The binder covers a surface of the mRNA interferase RelE/StbE from Actinomycetes that spans an N-terminal strand and neighboring helices, where arginines lie beside nonpolar side chains.

Target sequence: MPYAIEWTAPAVRELRKLDHQARRRVARAVTALALDPRPPGSRSLVGQPAGVMRLRVGDCRVVYQIEDDRVMVTVVRVAHRREVYRDL

Starting binder, an 86-residue minibinder: MSYKERLREVLEEIVEEGRKNPVIGGGAARYIRMVLKAPDFSTPEQKADSVLDVLAAIVKVARRKGIEDYAEIYASLIKRVRERLR

Predicted starting complex, target first:
Amino acid sequence: MPYAIEWTAPAVRELRKLDHQARRRVARAVTALALDPRPPGSRSLVGQPAGVMRLRVGDCRVVYQIEDDRVMVTVVRVAHRREVYRDL
Amino acid sequence: MSYKERLREVLEEIVEEGRKNPVIGGGAARYIRMVLKAPDFSTPEQKADSVLDVLAAIVKVARRKGIEDYAEIYASLIKRVRERLR
């Protein structure tokens, strides 16, 4: 059964800050999670509650939560990868 | 009607249909609502492209996974948006 896709208010604000091309890429990738919530390139985040995932989309990273029991994916964060890459 | 107004109308129709149809409501409707509410720097044409990209991505994944009902619903949405924007 396909998953419902929700976005937190912070994730919406972060999406809006991306340039148009990055925003299109992220929107495509996130919407596809409805049919495939664990695609290639996704991974669980260590130290987070079960179901919290990270997905690379071009130069961006998307953090989302899968709730299999509710058949739901919630996008929590959207960040440009370059903004955090060298400061890790 | 202008391109901008025709885009707004068709997107609002899709969002409203998504309130009654979980295939649409659980899939693209949330993103479409974000596009409708954006006080933005995107042109109406860019907004339309973004929505069509999302709808097409759903069709592609649905066909790859053999979920043909989803693919058909979203393909019909693509046709409707394109027709409205001619």
């Amino acid at each position: 059964m396909p998953y419902a896709i929700e976005w937190t208010a912070p994730a919406v604000r972060e999406l809006r800050k991306l340039d148009h091309q990055a925003r299109r890429r992220v929107a495509r990738a996130v919407t596809a999670l409805a049919l495939d919530p664990r695609p290639p390139g996704s991974r669980s985040l260590v130290g987070q509650p079960a179901g919290v995932m990270r997905l690379r989309v071009g130069d961006c990273r998307v953090v989302y939560q899968i709730e299999d029991d509710r058949v739901m994916v919630t996008v929590v964060r959207v960040a440009h990868r370059r903004e955090v890459y060298r400061d890790l | 009607m202008s391109y901008k107004e025709r885009l707004r109308e068709v997107l609002e129709e899709i969002v409203e249909e998504g309130r009654k149809n979980p295939v649409i409501g659980g899939g693209a409707a949330r993103y479409i609502r974000m596009v409708l509410k954006a006080p933005d720097f995107s042109t109406p044409e860019q907004k339309a492209d973004s929505v069509l990209d999302v709808l097409a991505a759903i069709v592609k994944v649905a066909r790859r996974k053999g979920i043909e009902d989803y693919a058909e619903i979203y393909a019909s949405l693509i046709k409707r948006v394109r027709e409205r924007l001619r």

All structures here are computer models, and effects on binding are predicted from them, not measured. Each mutant is compared with the parent, the best design so far.

Q: What does K65F do in the binder's third helix?

A: It scores far below the parent. K65 rests against target L35 and D36, while the mutant has no reliably modelled binding position. Lysine may suit this spot because its hydrocarbon stem matches leucine and its charge complements aspartate.

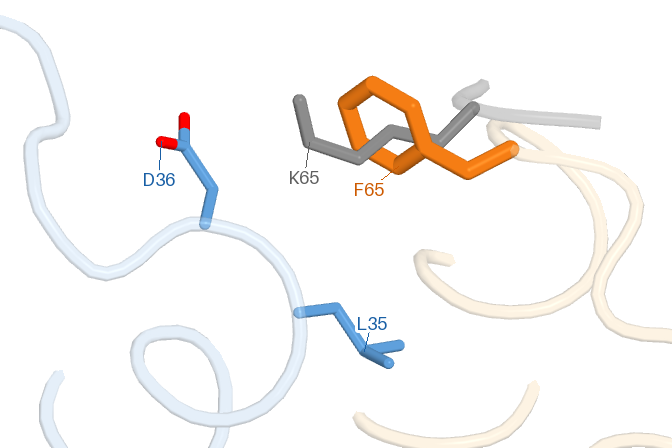
K65F near target L35 and D36, with the old side chain gray, the new one orange and target residues blue. Each close-up shows one of several predicted models, with close polar atoms joined by dashes; the description keeps to bonds found in a majority of the models.

Q: What about Q46H, earlier in that helix?

A: It is predicted to be tolerated, with no gain, so the parent stays. Q46 lies against target H20, whereas histidine finds no steady partner, and binder R30 loses its salt bridge to target E6. Neither contact appears essential.

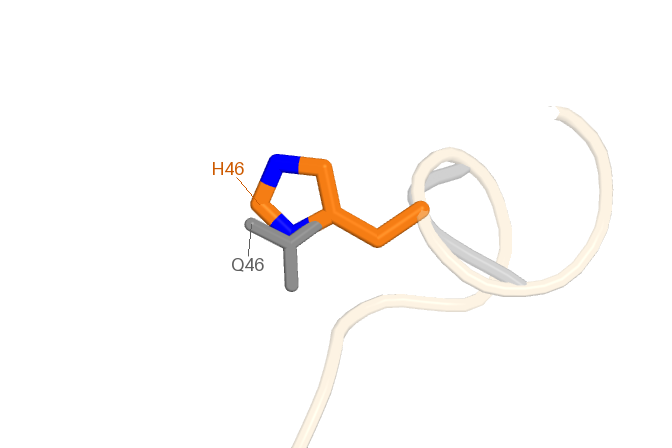
Q46H, with the old binder laid onto the new pose and no target residue close enough to draw.

Q: How does R64E/K65A fare in helix 3?

A: The pair is predicted to be severely damaging. In the parent, R64 grazes target D36 and K65 meets both L35 and D36; the mutant cannot be placed with confidence. Removing two positive charges and adding a negative one near aspartate is a plausible cause, though the substitutions' effects cannot be separated.

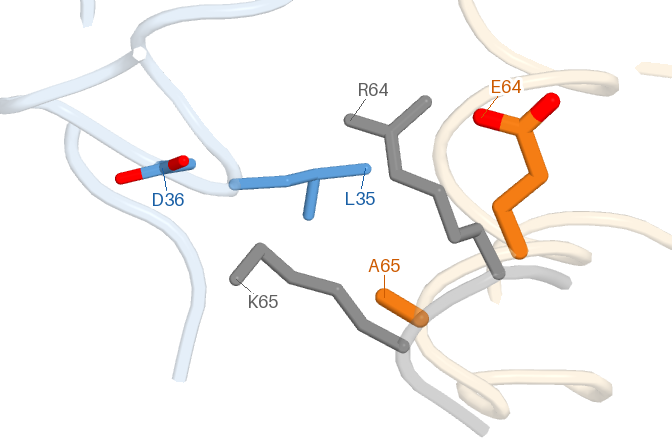
R64E/K65A near target L35 and D36.

Q: And G27A/K65R, in helices 2 and 3?

A: This mutant scores about level with the parent and is not kept. Alanine retains glycine's faint contacts with target I5 and T31 and also brushes A34. Arginine hydrogen-bonds to the backbone of target L35, suggesting that another long, positive side chain can stand in for lysine.

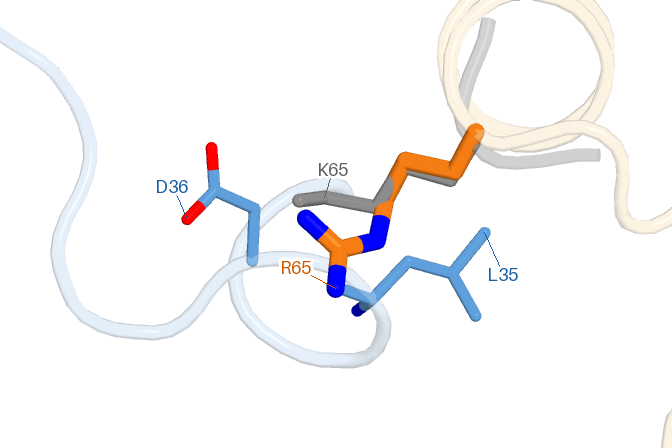
K65R near target L35 and D36.

Q: What happens with S50V in helix 3?

A: It falls far below the parent. Serine only skims target R24, yet valine leaves no dependable model of the complex. That faint contact does not explain so large an effect.

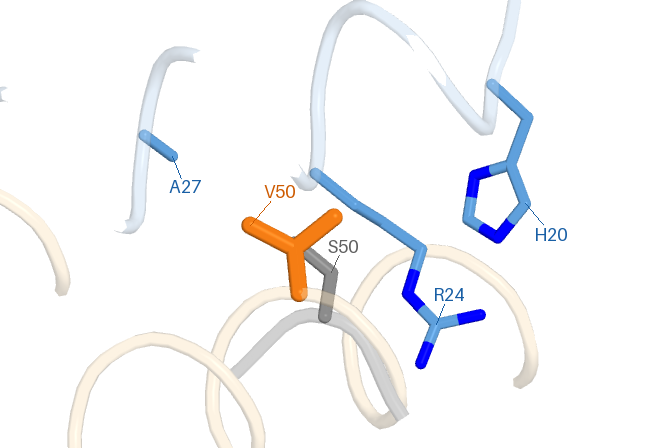
S50V near target H20, R24 and A27.

Q: How about A62F, further along the helix?

A: Heavy damage is predicted. Alanine just reaches target L35, and with phenylalanine the binder's placement becomes uncertain. There may be too little room for a ring.

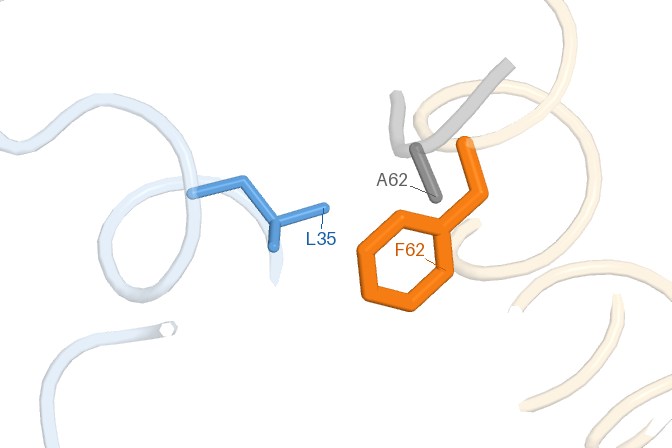
A62F beside target L35.

Q: Where does K65I rank?

A: Far below the parent. No convincing arrangement replaces lysine's contacts with target L35 and D36. As with phenylalanine, a purely nonpolar side chain seems a poor match for this partly charged site.

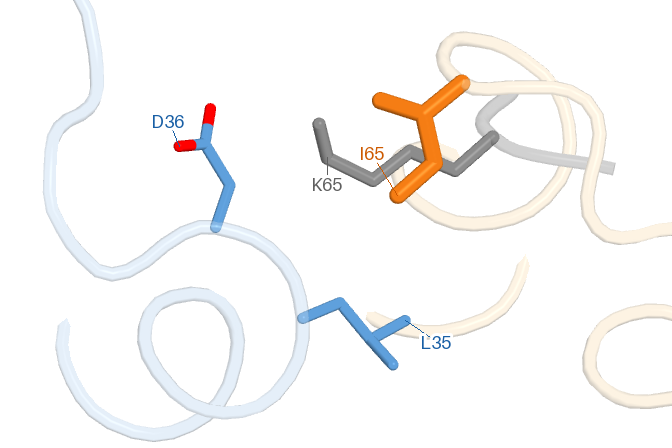
K65I near target L35 and D36.

Q: What is the effect of D53Q in helix 3?

A: It is predicted to be neutral and is not carried forward. Aspartate's salt bridges to target R24 and R28 fade to glancing contacts, and the binder shifts. Binder G26 gains a backbone hydrogen bond to target W7, while binder Y31 and M34 meet target R24 and R16, respectively. These may offset the lost bridges and the broken links from binder R30, M34 and S42 to target E6, W7 and R23.

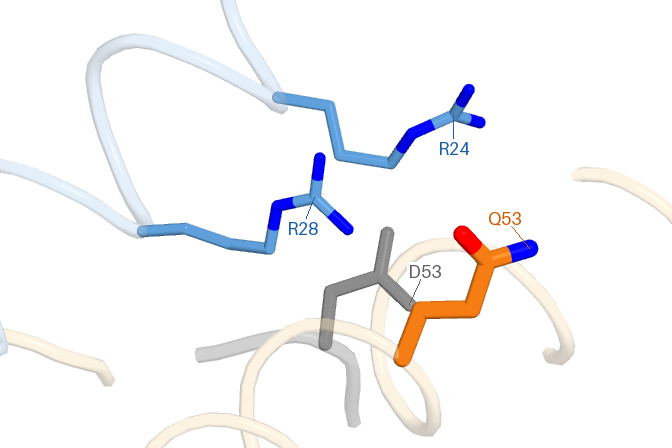
D53Q near target R24 and R28.

Q: What does V54F do next door?

A: It scores far below the parent. Valine nestles against target A27 and T31, but the mutant yields no trustworthy complex. These small target residues probably let the helices approach too closely for a ring to fit.

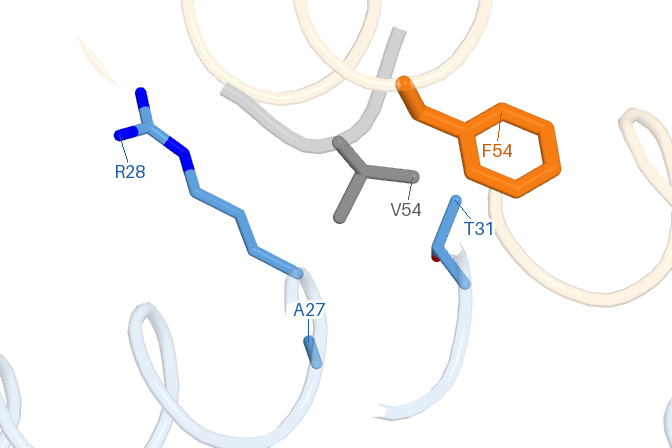
V54F near target A27, R28 and T31.

Q: And I58F, one turn along?

A: This substitution is predicted to be damaging. Isoleucine contacts target T31, whereas the phenylalanine mutant has no clear docking position. Both are nonpolar, so the ring's bulk or rigidity is the likelier problem.

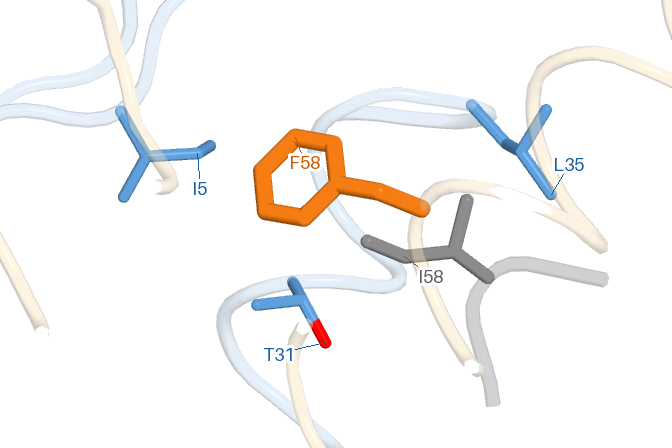
I58F near target I5, T31 and L35.

Q: How does V54W compare?

A: It lands far below the parent. Valine's fit against target A27 and T31 again gives way to an uncertain complex, supporting the idea that space here is tight.

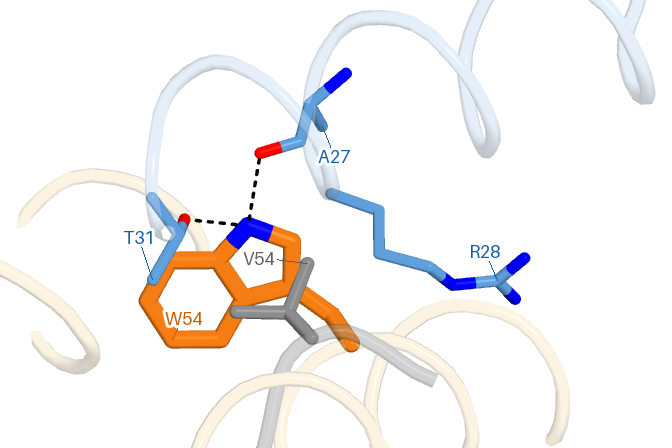
V54W near target A27, R28 and T31.

Q: What comes of A57H in helix 3?

A: It is predicted to be strongly advantageous and becomes the parent. Alanine already touches target R28; histidine keeps that contact and adds a hydrogen bond. An uncharged histidine can accept a hydrogen bond from arginine, which may explain the gain.

Other contacts rearrange too. Binder D53 settles against target R24, binder R30 trades its bridge to target E6 for contact with V12, and binder M34 leaves target W7 and V12 for R16.

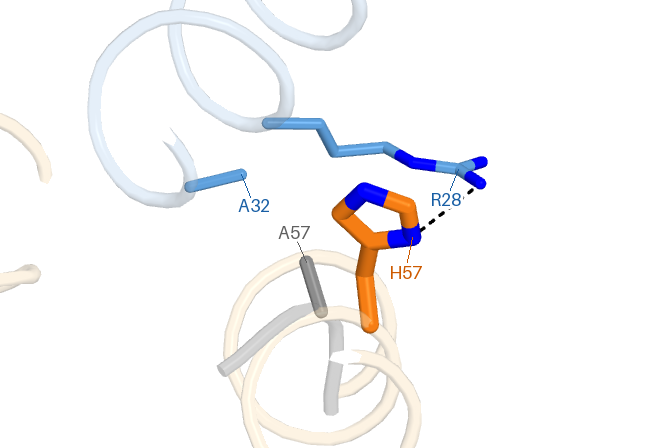
A57H near target R28 and A32.

Q: What about M34I/S42D, in helix 2 and the following loop?

A: The pair scores above the parent, and both substitutions are carried forward. Methionine lies against target L15, R16 and R23, while isoleucine meets the more nonpolar group W7, V12 and L15. Serine only grazes target H20, while aspartate hydrogen-bonds to it and forms a salt bridge with R23.

Among other shifts, binder R30 regains its bridge to target E6, and binder V61 and A62 lose contact with target A32 and L35. Both new side chains look well matched, but neither can be credited alone.

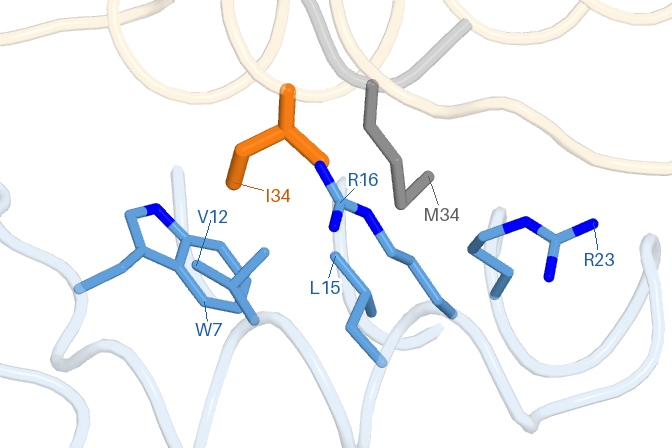
M34I near target W7, V12, L15, R16 and R23.

Q: How does I58M fare in helix 3?

A: It scores far above the parent and replaces it. Isoleucine contacts target T31, while methionine spreads across T31, A32 and L35, although binder K65 loses a salt bridge to target D36. A flexible, unbranched chain probably follows this surface better than branched isoleucine or the rigid phenylalanine tried in an earlier parent.

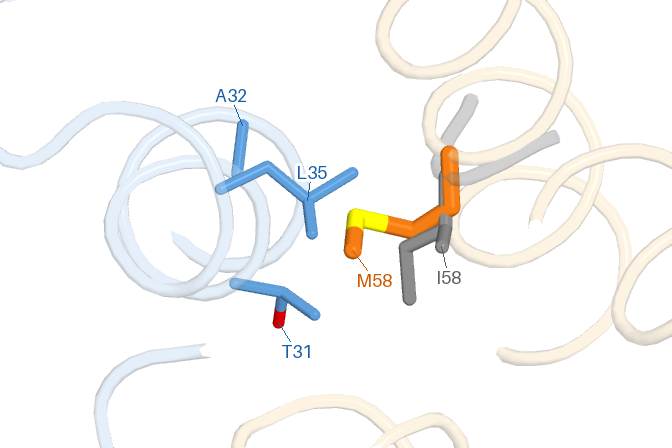
I58M near target T31, A32 and L35.

Q: What does K37H do in helix 2?

A: It is predicted to be tolerated without benefit, so lysine stays. Both residues make a backbone hydrogen bond to target R16, which may be why the side chain matters little.

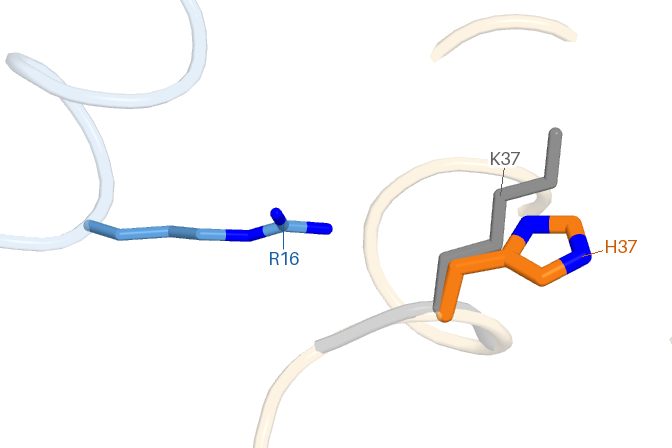
K37H beside target R16.

Q: And G27L/D42Q, in helix 2 and the loop?

A: Together they are predicted to be highly damaging. Leucine presses against target A34, which glycine only brushed, and glutamine gives up the salt bridge to target R23. Some contacts appear elsewhere, but binder Q46 loses its packing against target H20, as do binder D53 and V54 against target R28. Crowding, lost charge or both could be responsible.

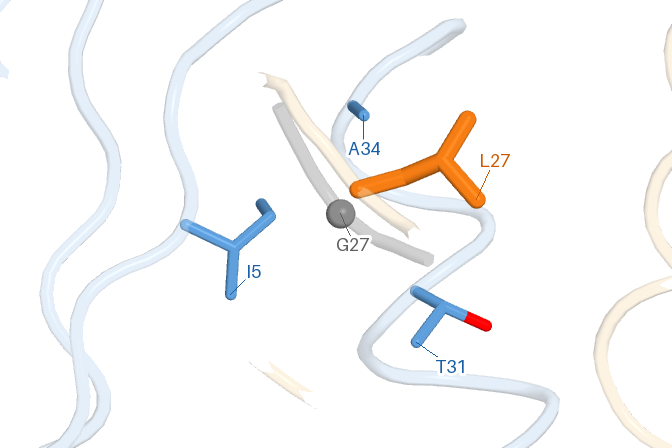
G27L near target I5, T31 and A34.

Q: What happens with G26I in helix 2?

A: The mutant scores far below the parent. Glycine makes a backbone-to-backbone hydrogen bond with target I5, which isoleucine exchanges for contacts with P2, Y3 and A4. The added side chain likely holds the binder's backbone away from the strand.

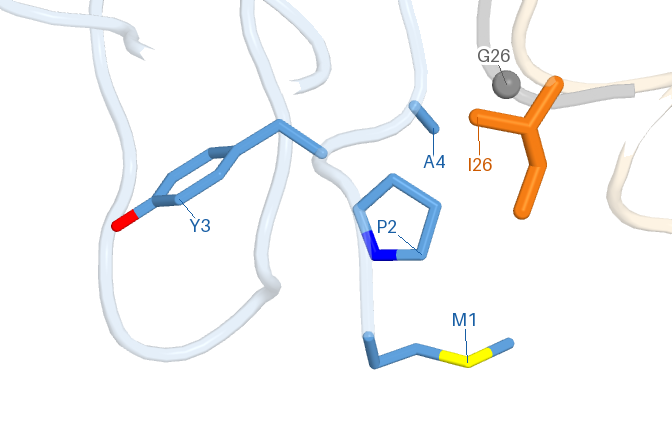
G26I near target M1, P2, Y3 and A4.

The best design overall is M34I/S42D/A57H/I58M, which scores far above the start and has a confidently predicted interface.

Final sequence: MSYKERLREVLEEIVEEGRKNPVIGGGAARYIRIVLKAPDFDTPEQKADSVLDVLAHMVKVARRKGIEDYAEIYASLIKRVRERLR

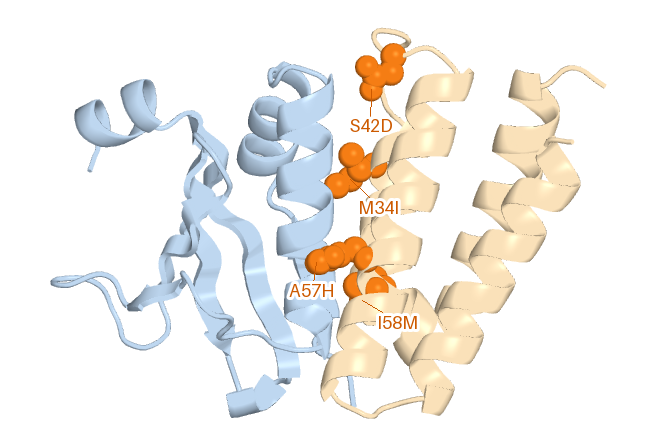
The final complex, with the target pale blue, the binder pale orange and side chains that differ from the start as orange spheres.

Against this target, the predictions favor a closely fitted nonpolar center: compact valine at binder position 54 against target A27 and T31, and flexible methionine at 58 across target T31, A32 and L35. Isoleucine at 34 appears to suit target W7 and V12, though it is tested only alongside S42D. Glycine at 26 seems to let the backbone reach target I5.

Around that center, they favor polar partners for the target's charges: histidine at binder position 57 beside R28, probably aspartate at 42 opposite R23, and a long, positive side chain at 65 near L35 and D36. Binder positions 37, 46 and 53 each tolerate the polar substitution tried. The changes to avoid, on these predictions, are aromatic rings at 54, 58 and 62, valine at 50, nonpolar residues at 65, and bulk at 26 and possibly 27.